Designing a minibinder against methylated-DNA--protein-cysteine methyltransferase

This site poses a mixed chemical problem. A polar, lysine-bearing loop with exposed backbone lies beside a helical surface where nonpolar side chains sit among charged ones. A binder has to cover the nonpolar patches while offering partners to the polar groups it takes away from water. The target is a bacterial DNA repair protein from the Terrabacteria group, and the binder is a helical protein of 92 residues. All structures here are computed, as is every verdict on whether binding improves, worsens or holds; nothing is measured.

Target sequence: MSIAYYDSPVGLLLIEERYGKIVRITNEDYRVHNDESNEVLDEAIKQLDEYFNGKRFEFDLPIEVNGTPYMLKVWNELLKIPYGETISYQELARRVGNEKGARSAGGACGKNNIIIVIPCHRVIGKNGKLTGYTGGLNIKAKLLDLEYKYISE

Starting binder: MKEELRELLEKMEEAESLEEFGKYARQFFKLFREFRKENPKFHLIGFIREVLGDEGIEQAWRMFDSLMRKFPDEAEDLWEKLEEEYEEEAEQ

Predicted structure:
Amino acid sequence: MSIAYYDSPVGLLLIEERYGKIVRITNEDYRVHNDESNEVLDEAIKQLDEYFNGKRFEFDLPIEVNGTPYMLKVWNELLKIPYGETISYQELARRVGNEKGARSAGGACGKNNIIIVIPCHRVIGKNGKLTGYTGGLNIKAKLLDLEYKYISE
Amino acid sequence: MKEELRELLEKMEEAESLEEFGKYARQFFKLFREFRKENPKFHLIGFIREVLGDEGIEQAWRMFDSLMRKFPDEAEDLWEKLEEEYEEEAEQ
Repeated sequence: MSIAYYDSPVGLLLIEERYGKIVRITNEDYRVHNDESNEVLDEAIKQLDEYFNGKRFEFDLPIEVNGTPYMLKVWNELLKIPYGETISYQELARRVGNEKGARSAGGACGKNNIIIVIPCHRVIGKNGKLTGYTGGLNIKAKLLDLEYKYISE
Repeated sequence: MKEELRELLEKMEEAESLEEFGKYARQFFKLFREFRKENPKFHLIGFIREVLGDEGIEQAWRMFDSLMRKFPDEAEDLWEKLEEEYEEEAEQ
């Protein structure tokens, strides 16, 4: 298990690697662990830097997620949402085969441990509202703005 | 719309109570609803950038930071409530 930090435009990101795969990308308030370096961590930081500079629209990183079968279904559908596009929680629920489960699909989004790369920020409320955890609203809002800005250039 | 939107973001940032914040936030969402009548593809953040540009986005970041700092226990519930009210009105 190896951990690195990346100072991003949306805050301090912790990146965790295990057995050659990225298992966590989370926003943190402070550095708690010592920074490490390896090929997987360095490549993840490189791609995140390219993303934040508008030079990368898709990630090509080895990731591993753990969760219930339902969570895995939700996260797989999130990976299909293209850069600069958004879908509603109702549409996400429909895609995972639970048309009436917008709240539970949203709950699964909130349990995403690999933010940005698994693009939970691309799911928004109906009629353009953010539908947001205000503690995470700053990150979601900034990611949406970044993608809106660069897709329009 | 531009000066009105900028002023509302400023008043939301400066609000000293949840009631005051809510008052200006509802006016903000009214502008967003009006904007979407002619521009239905825009999400909230795209709206702010389209109307106010870089300076408006920076102001929005300060407003969100202010809300969470001043009302850390209530901010999430209030914002969710305001968005639910907006959604009901936008669907009429």

In the starting model, binder helices 2 and 5 meet the target loop around Lys126 to Thr131, while helices 3 and 4 face the target surface from Leu137 to Lys149. Residues numbered above 100 always belong to the target. Each mutant is made from the running best and compared with it.

Mutant 1. What does p.Glu87Asp, in binder helix 5, do? Result: predicted binding is stronger, and this becomes the running best. Like glutamate, aspartate lies against target Lys126 and Lys129 and forms a salt bridge with the latter, but it adds a hydrogen bond to Asn127. The shorter side chain probably places its carboxylate better, although binder Glu83 gives up a hydrogen bond to the Gly132 backbone.

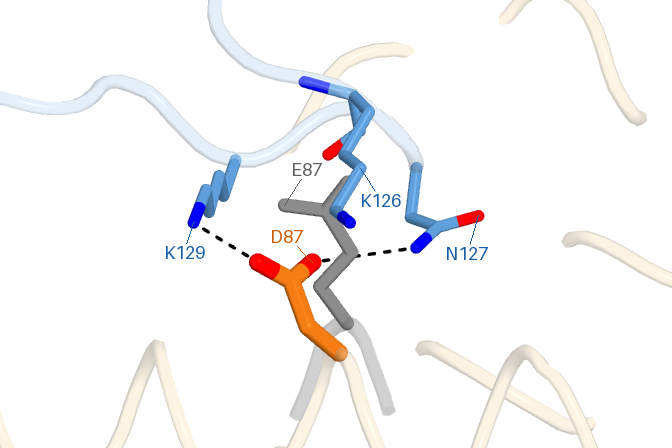
The p.Glu87Asp replacement beside Lys126, Asn127 and Lys129, with the old side chain gray, the new one orange and target residues blue. In every panel, a dashed line is a polar contact in that particular model; a bond that most other predictions lack is treated as absent in the text.

Mutant 2. How does p.Lys23Glu/p.Trp61Tyr/p.Asp87Glu fare? Result: it scores below the running best and is dropped. Binder position 23 has no lasting target contact either way. In helix 4, Tyr61 keeps tryptophan's contacts with Ala141 and Lys142 and now hydrogen-bonds to Asp145. Glu87 loses the bond to Asn127. That reversal may contribute, but the replacements cannot be judged separately here.

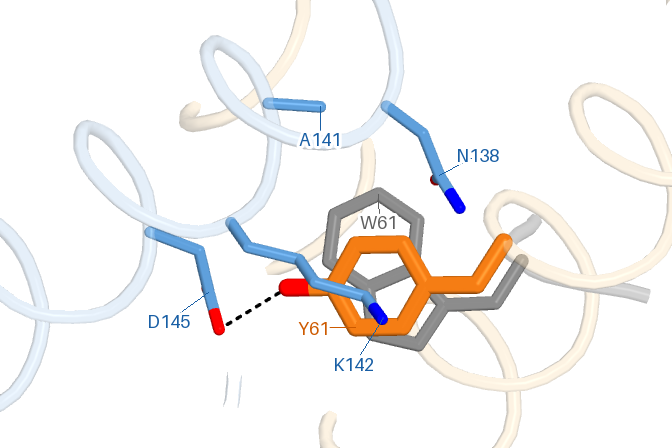
The p.Trp61Tyr replacement with target Asn138, Ala141, Lys142 and Asp145.

Mutant 3. What follows from p.Phe32His in helix 2? Result: it is predicted to be strongly deleterious and is discarded. Both rings rest against target Gly128, but with histidine, binder Tyr86 loses its hydrogen bond to the Asn127 backbone and Ala90 leaves that residue. A larger, nonpolar ring may be better at supporting the binder around this loop.

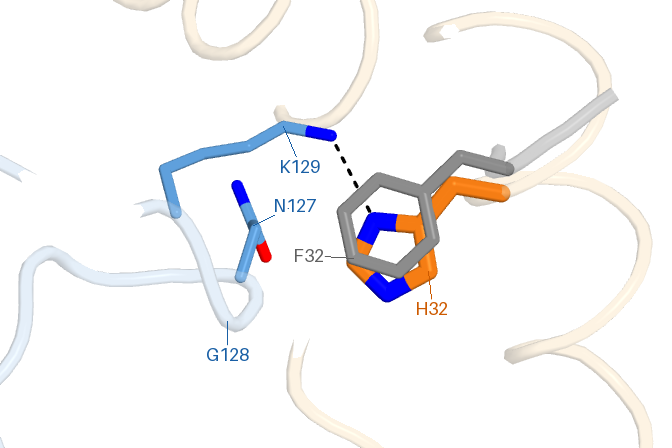
The p.Phe32His replacement near target Asn127, Gly128 and Lys129.

Mutant 4. What is the effect of p.Ile57Val in helix 4? Result: predicted binding is weaker, so isoleucine stays. Valine, one carbon smaller, still touches target Asp145. Binder Leu44 and Glu83 lose their contacts with Leu130, while His43 gains one, suggesting that the small change in volume shifts the fit elsewhere.

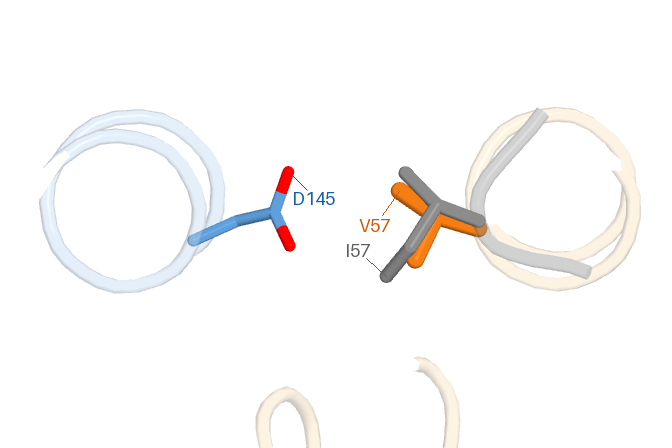
The p.Ile57Val replacement beside target Asp145.

Mutant 5. What happens with p.Arg49Gly/p.Glu80Ala/p.Asp87Tyr? Result: the predicted effect is strongly negative, and the mutant is rejected. No reliable bound arrangement emerges, so new contacts cannot be read. The replacements remove the salt bridges from binder Arg49 to Asp145 and from Asp87 to Lys129, whereas Glu80 has no persistent contact to lose. Glycine may also loosen helix 3, but no single cause is isolated.

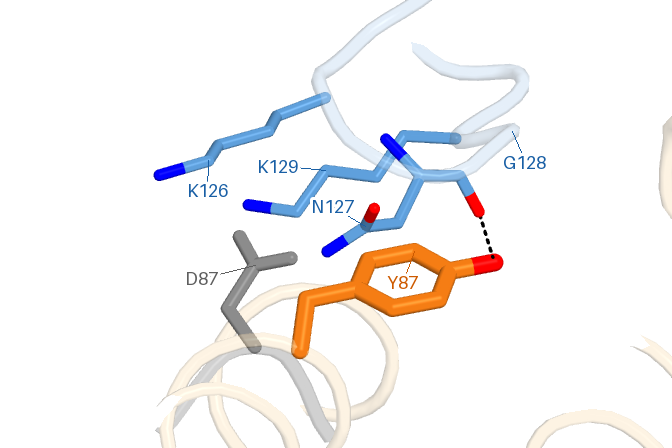
The p.Asp87Tyr replacement with target Lys126, Asn127, Gly128 and Lys129.

Mutant 6. How does p.Asp65Tyr, in helix 4, compare? Result: it is predicted to be neutral and is not adopted. Aspartate only grazes target Asn138, and tyrosine finds no stable partner. Binder Met68 and Trp79 gain contacts with Gly135 and Thr134. Leu44 and Glu83 lose the same Leu130 contacts as in mutant 4, so those losses alone probably do not explain that earlier decline.

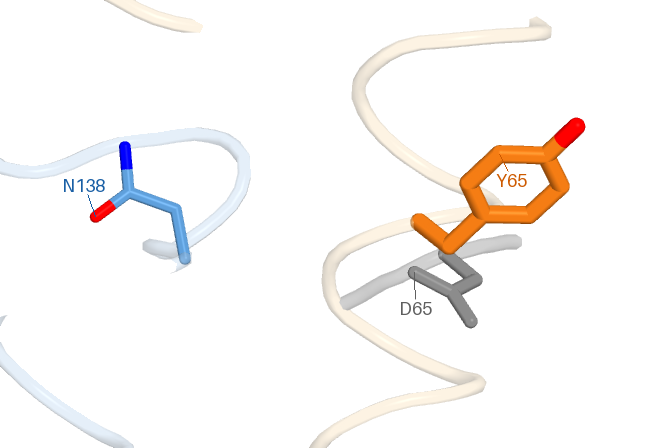
The p.Asp65Tyr replacement near target Asn138.

Mutant 7. And p.Phe64Leu, in the same helix? Result: it is predicted to be advantageous and becomes the running best. Phenylalanine sits against target Leu137, whereas leucine only brushes Leu137 and Asn138. The contacts do not explain the gain, though a smaller nonpolar side chain might relieve crowding.

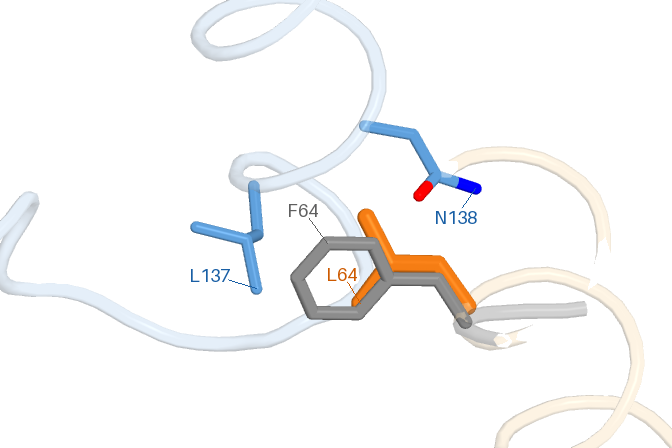
The p.Phe64Leu replacement with target Leu137 and Asn138.

Mutant 8. What does p.Arg36Leu do in helix 2? Result: predicted binding is much weaker, and arginine is retained. Arginine lies along target Asn127 and hydrogen-bonds to its backbone. Leucine hardly reaches it, and binder Ala90 loses touch with it too. Leucine is probably too short to cover this part of the loop.

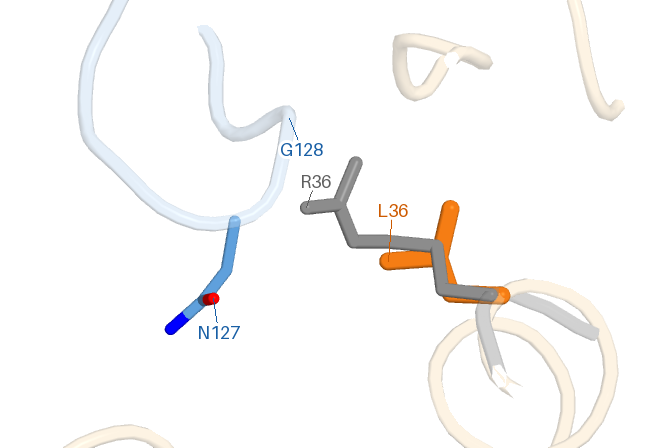
The p.Arg36Leu replacement beside target Asn127 and Gly128.

Mutant 9. What comes of p.Ile45Leu/p.Gly46Asp/p.Asp54Glu? Result: it scores far below the running best and is set aside. The model cannot place this binder with confidence. Beforehand, binder Ile45 nestles against Leu130, Ala141 and Asp145, while Gly46 and Asp54 just skim Tyr148 and Lys149, respectively. Altered branching at 45 or a new charge at 46 could spoil the fit of helix 3, but these remain guesses.

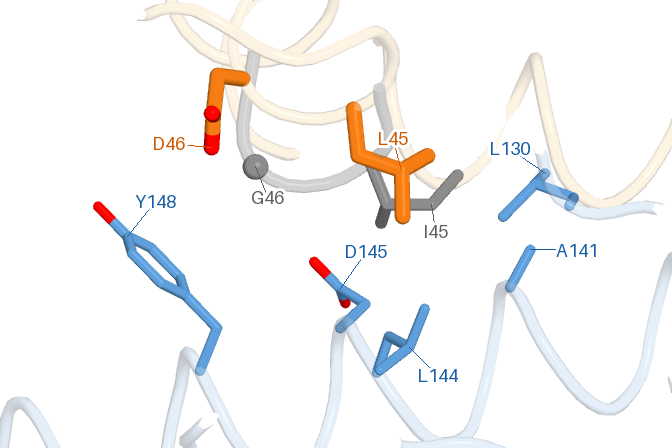
The p.Ile45Leu/p.Gly46Asp replacements with target Leu130, Ala141, Leu144, Asp145 and Tyr148.

Mutant 10. How does p.Ile57Val behave now that the binder carries Leu64? Result: it is predicted to be strongly damaging and is again dropped. Valine keeps the contact with target Asp145, and binder Leu44 once more parts from Leu130. Both backgrounds favor isoleucine, although the contacts do not account for the size of this loss.

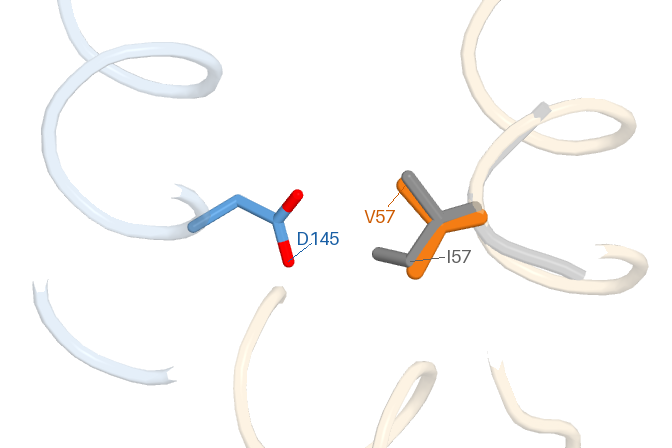
The p.Ile57Val replacement next to target Asp145.

Mutant 11. What about p.Trp61Leu in helix 4? Result: the predicted effect is positive, making this the running best. Leucine keeps the contacts with target Ala141 and Lys142 but gives up Asp145. Binder Ile45 now reaches Leu144, and Leu64 and Asp65 engage Asn138. Arg49 moves clear of the like-charged Lys149, while Phe42 leaves Tyr148. Removing the bulky ring plausibly lets the neighboring side chains settle.

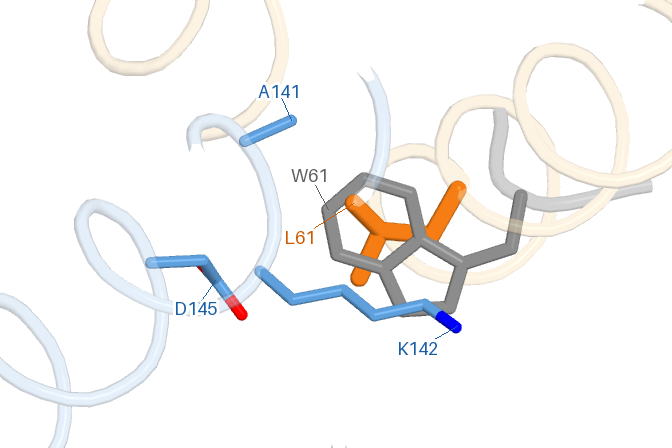
The p.Trp61Leu replacement with target Ala141, Lys142 and Asp145.

Mutant 12. Where does p.Glu83Ile, in helix 5, lead? Result: predicted binding is far weaker, so glutamate stays. Glutamate touches target Lys129 and hydrogen-bonds to the backbone of Leu130 and Thr131. Isoleucine lies against Lys129 and Thr131 but cannot form those bonds. Leaving the backbone without a partner is the likely cost, and new contacts from binder Phe42 and Glu50 to Tyr148 do not offset it.

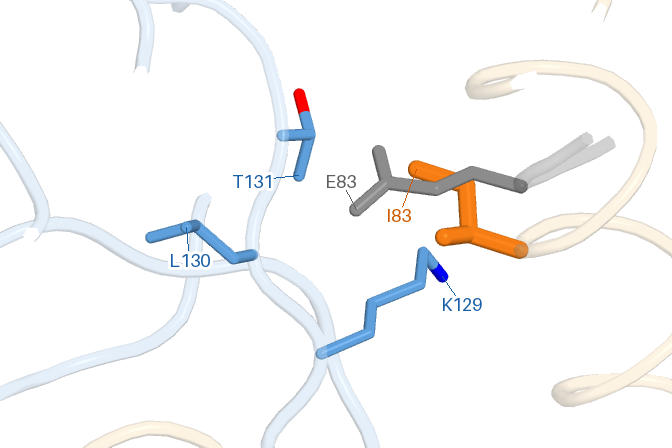
The p.Glu83Ile replacement beside target Lys129, Leu130 and Thr131.

Mutant 13. What does p.His43Asn do in the loop before helix 3? Result: it is predicted to be severely deleterious and is rejected. Histidine leans on target Ile124 and Gly128; with asparagine, the model finds no trustworthy complex. The ring may supply a surface that the smaller amide lacks, or help shape the binder's own loop.

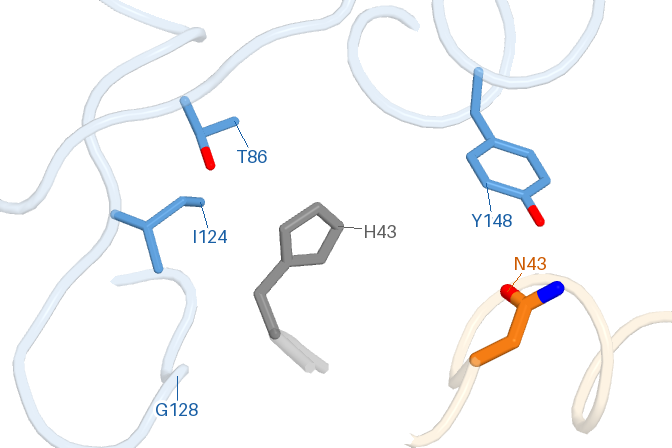
The p.His43Asn replacement, laid onto the earlier design's pose, with target Thr86, Ile124, Gly128 and Tyr148.

Mutant 14. How does p.Asp87Phe fare? Result: it scores well below the running best and is discarded. The ring spreads over target Lys126, Asn127 and Lys129, but aspartate's hydrogen bond and salt bridge disappear, and binder Tyr86 also lets go of Asn127. This polar pocket seems to reward a well-placed charge more than added surface.

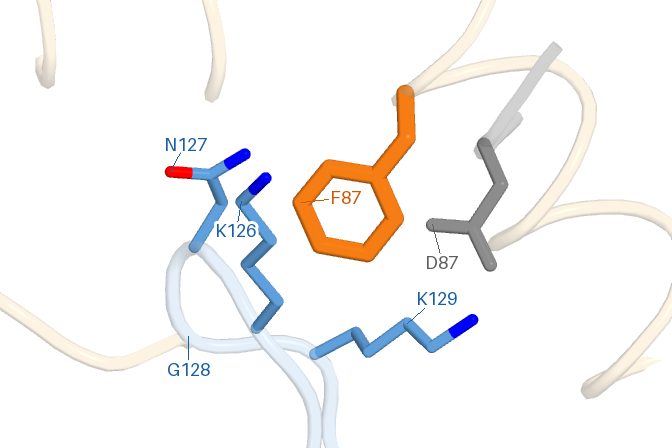
The p.Asp87Phe replacement among target Lys126, Asn127, Gly128 and Lys129.

Mutant 15. What of the neighboring p.Tyr86His? Result: it is predicted to be tolerated, with no gain, and tyrosine is kept. Histidine preserves the hydrogen bond to the backbone of target Asn127 while losing tyrosine's close packing with that residue. The bond may therefore matter more than ring size.

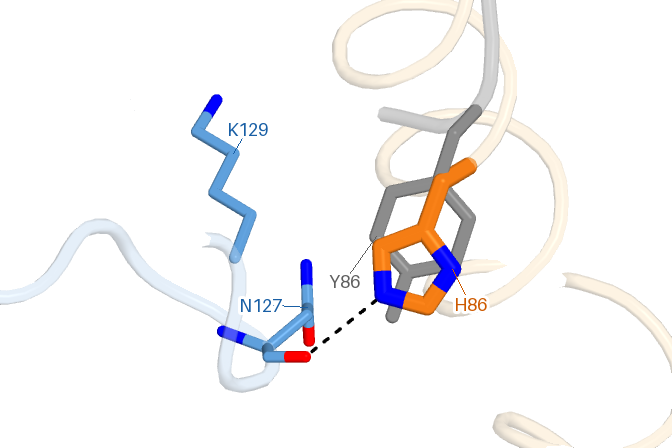
The p.Tyr86His replacement with target Asn127 and Lys129.

Mutant 16. What happens with p.Arg36Tyr? Result: predicted binding is essentially unchanged, and the running best stands. Tyrosine loses arginine's hydrogen bond to the Asn127 backbone but covers both Asn127 and Gly128. Set beside mutant 8, this suggests that binder position 36 needs reach and contact, with neither the charge nor that bond being essential.

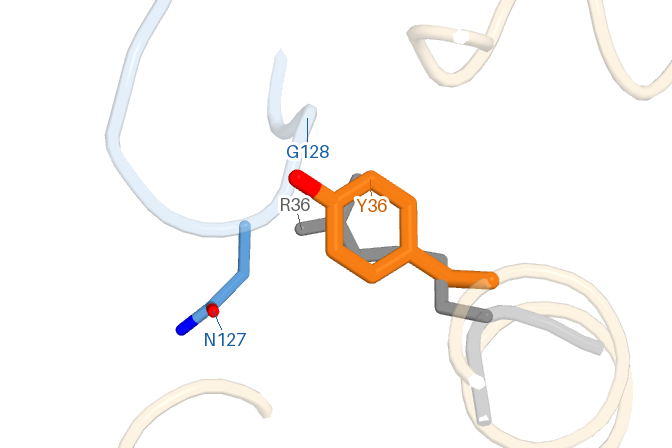
The p.Arg36Tyr replacement beside target Asn127 and Gly128.

Mutant 17. What is the effect of p.Gly46Ala/p.Gln59Ala/p.Ser66Ala? Result: it is predicted to be beneficial and is carried forward. In helix 3, Ala46 meets target Tyr148 where glycine has no consistent contact, and binder Phe42 and Glu50 re-engage that tyrosine. Positions 59 and 66 stay out of regular contact, and some helix 4 interactions lapse, including a salt bridge from Asp65 to Lys142. Better enclosure of Tyr148 and alanine's preference for helices could both help, so the credit is shared.

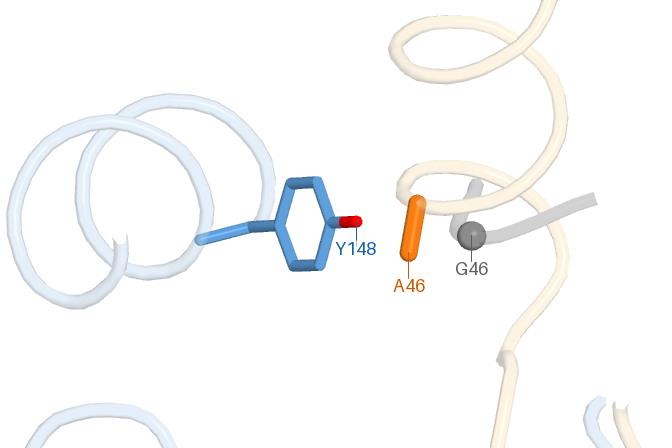
The p.Gly46Ala replacement next to target Tyr148.

The overall best is mutant 17, which carries p.Gly46Ala/p.Gln59Ala/p.Trp61Leu/p.Phe64Leu/p.Ser66Ala/p.Glu87Asp. It scores far above the starting binder, and its interface is predicted with confidence.

Final binder: MKEELRELLEKMEEAESLEEFGKYARQFFKLFREFRKENPKFHLIAFIREVLGDEGIEAALRMLDALMRKFPDEAEDLWEKLEEEYDEEAEQ

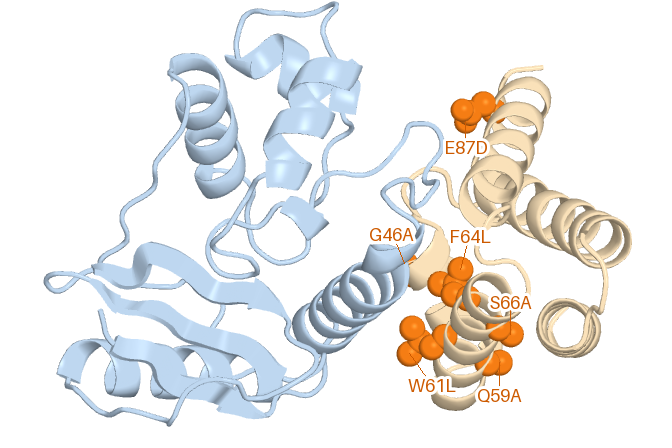
The whole final complex, with the target pale blue, the binder pale orange and side chains that differ from the start as orange spheres.

What does this target want from a binder? Along its polar loop, the predictions favor a short acid at binder position 87 for Asn127 and Lys129, glutamate at 83 for the backbone near Thr131, and a hydrogen-bonding ring at 86. They also favor phenylalanine at 32, histidine at 43 and a long side chain, arginine or tyrosine, at 36. Binder Leu44 bonds backbone to backbone with Gly128, though it is never varied.

Against the target's helical surface, the predictions favor leucine over the original aromatics at 61 and 64, and isoleucine over valine at 57. Binder Ile45 against Leu130, Arg49 paired with Asp145 and Ala46 beside Tyr148 complete the modelled interface, but their evidence comes only from combined replacements. The predictions argue against swapping the acids at 83 or 87 for nonpolar groups, and against the smaller side chains tried at 32, 36, 43 and 57.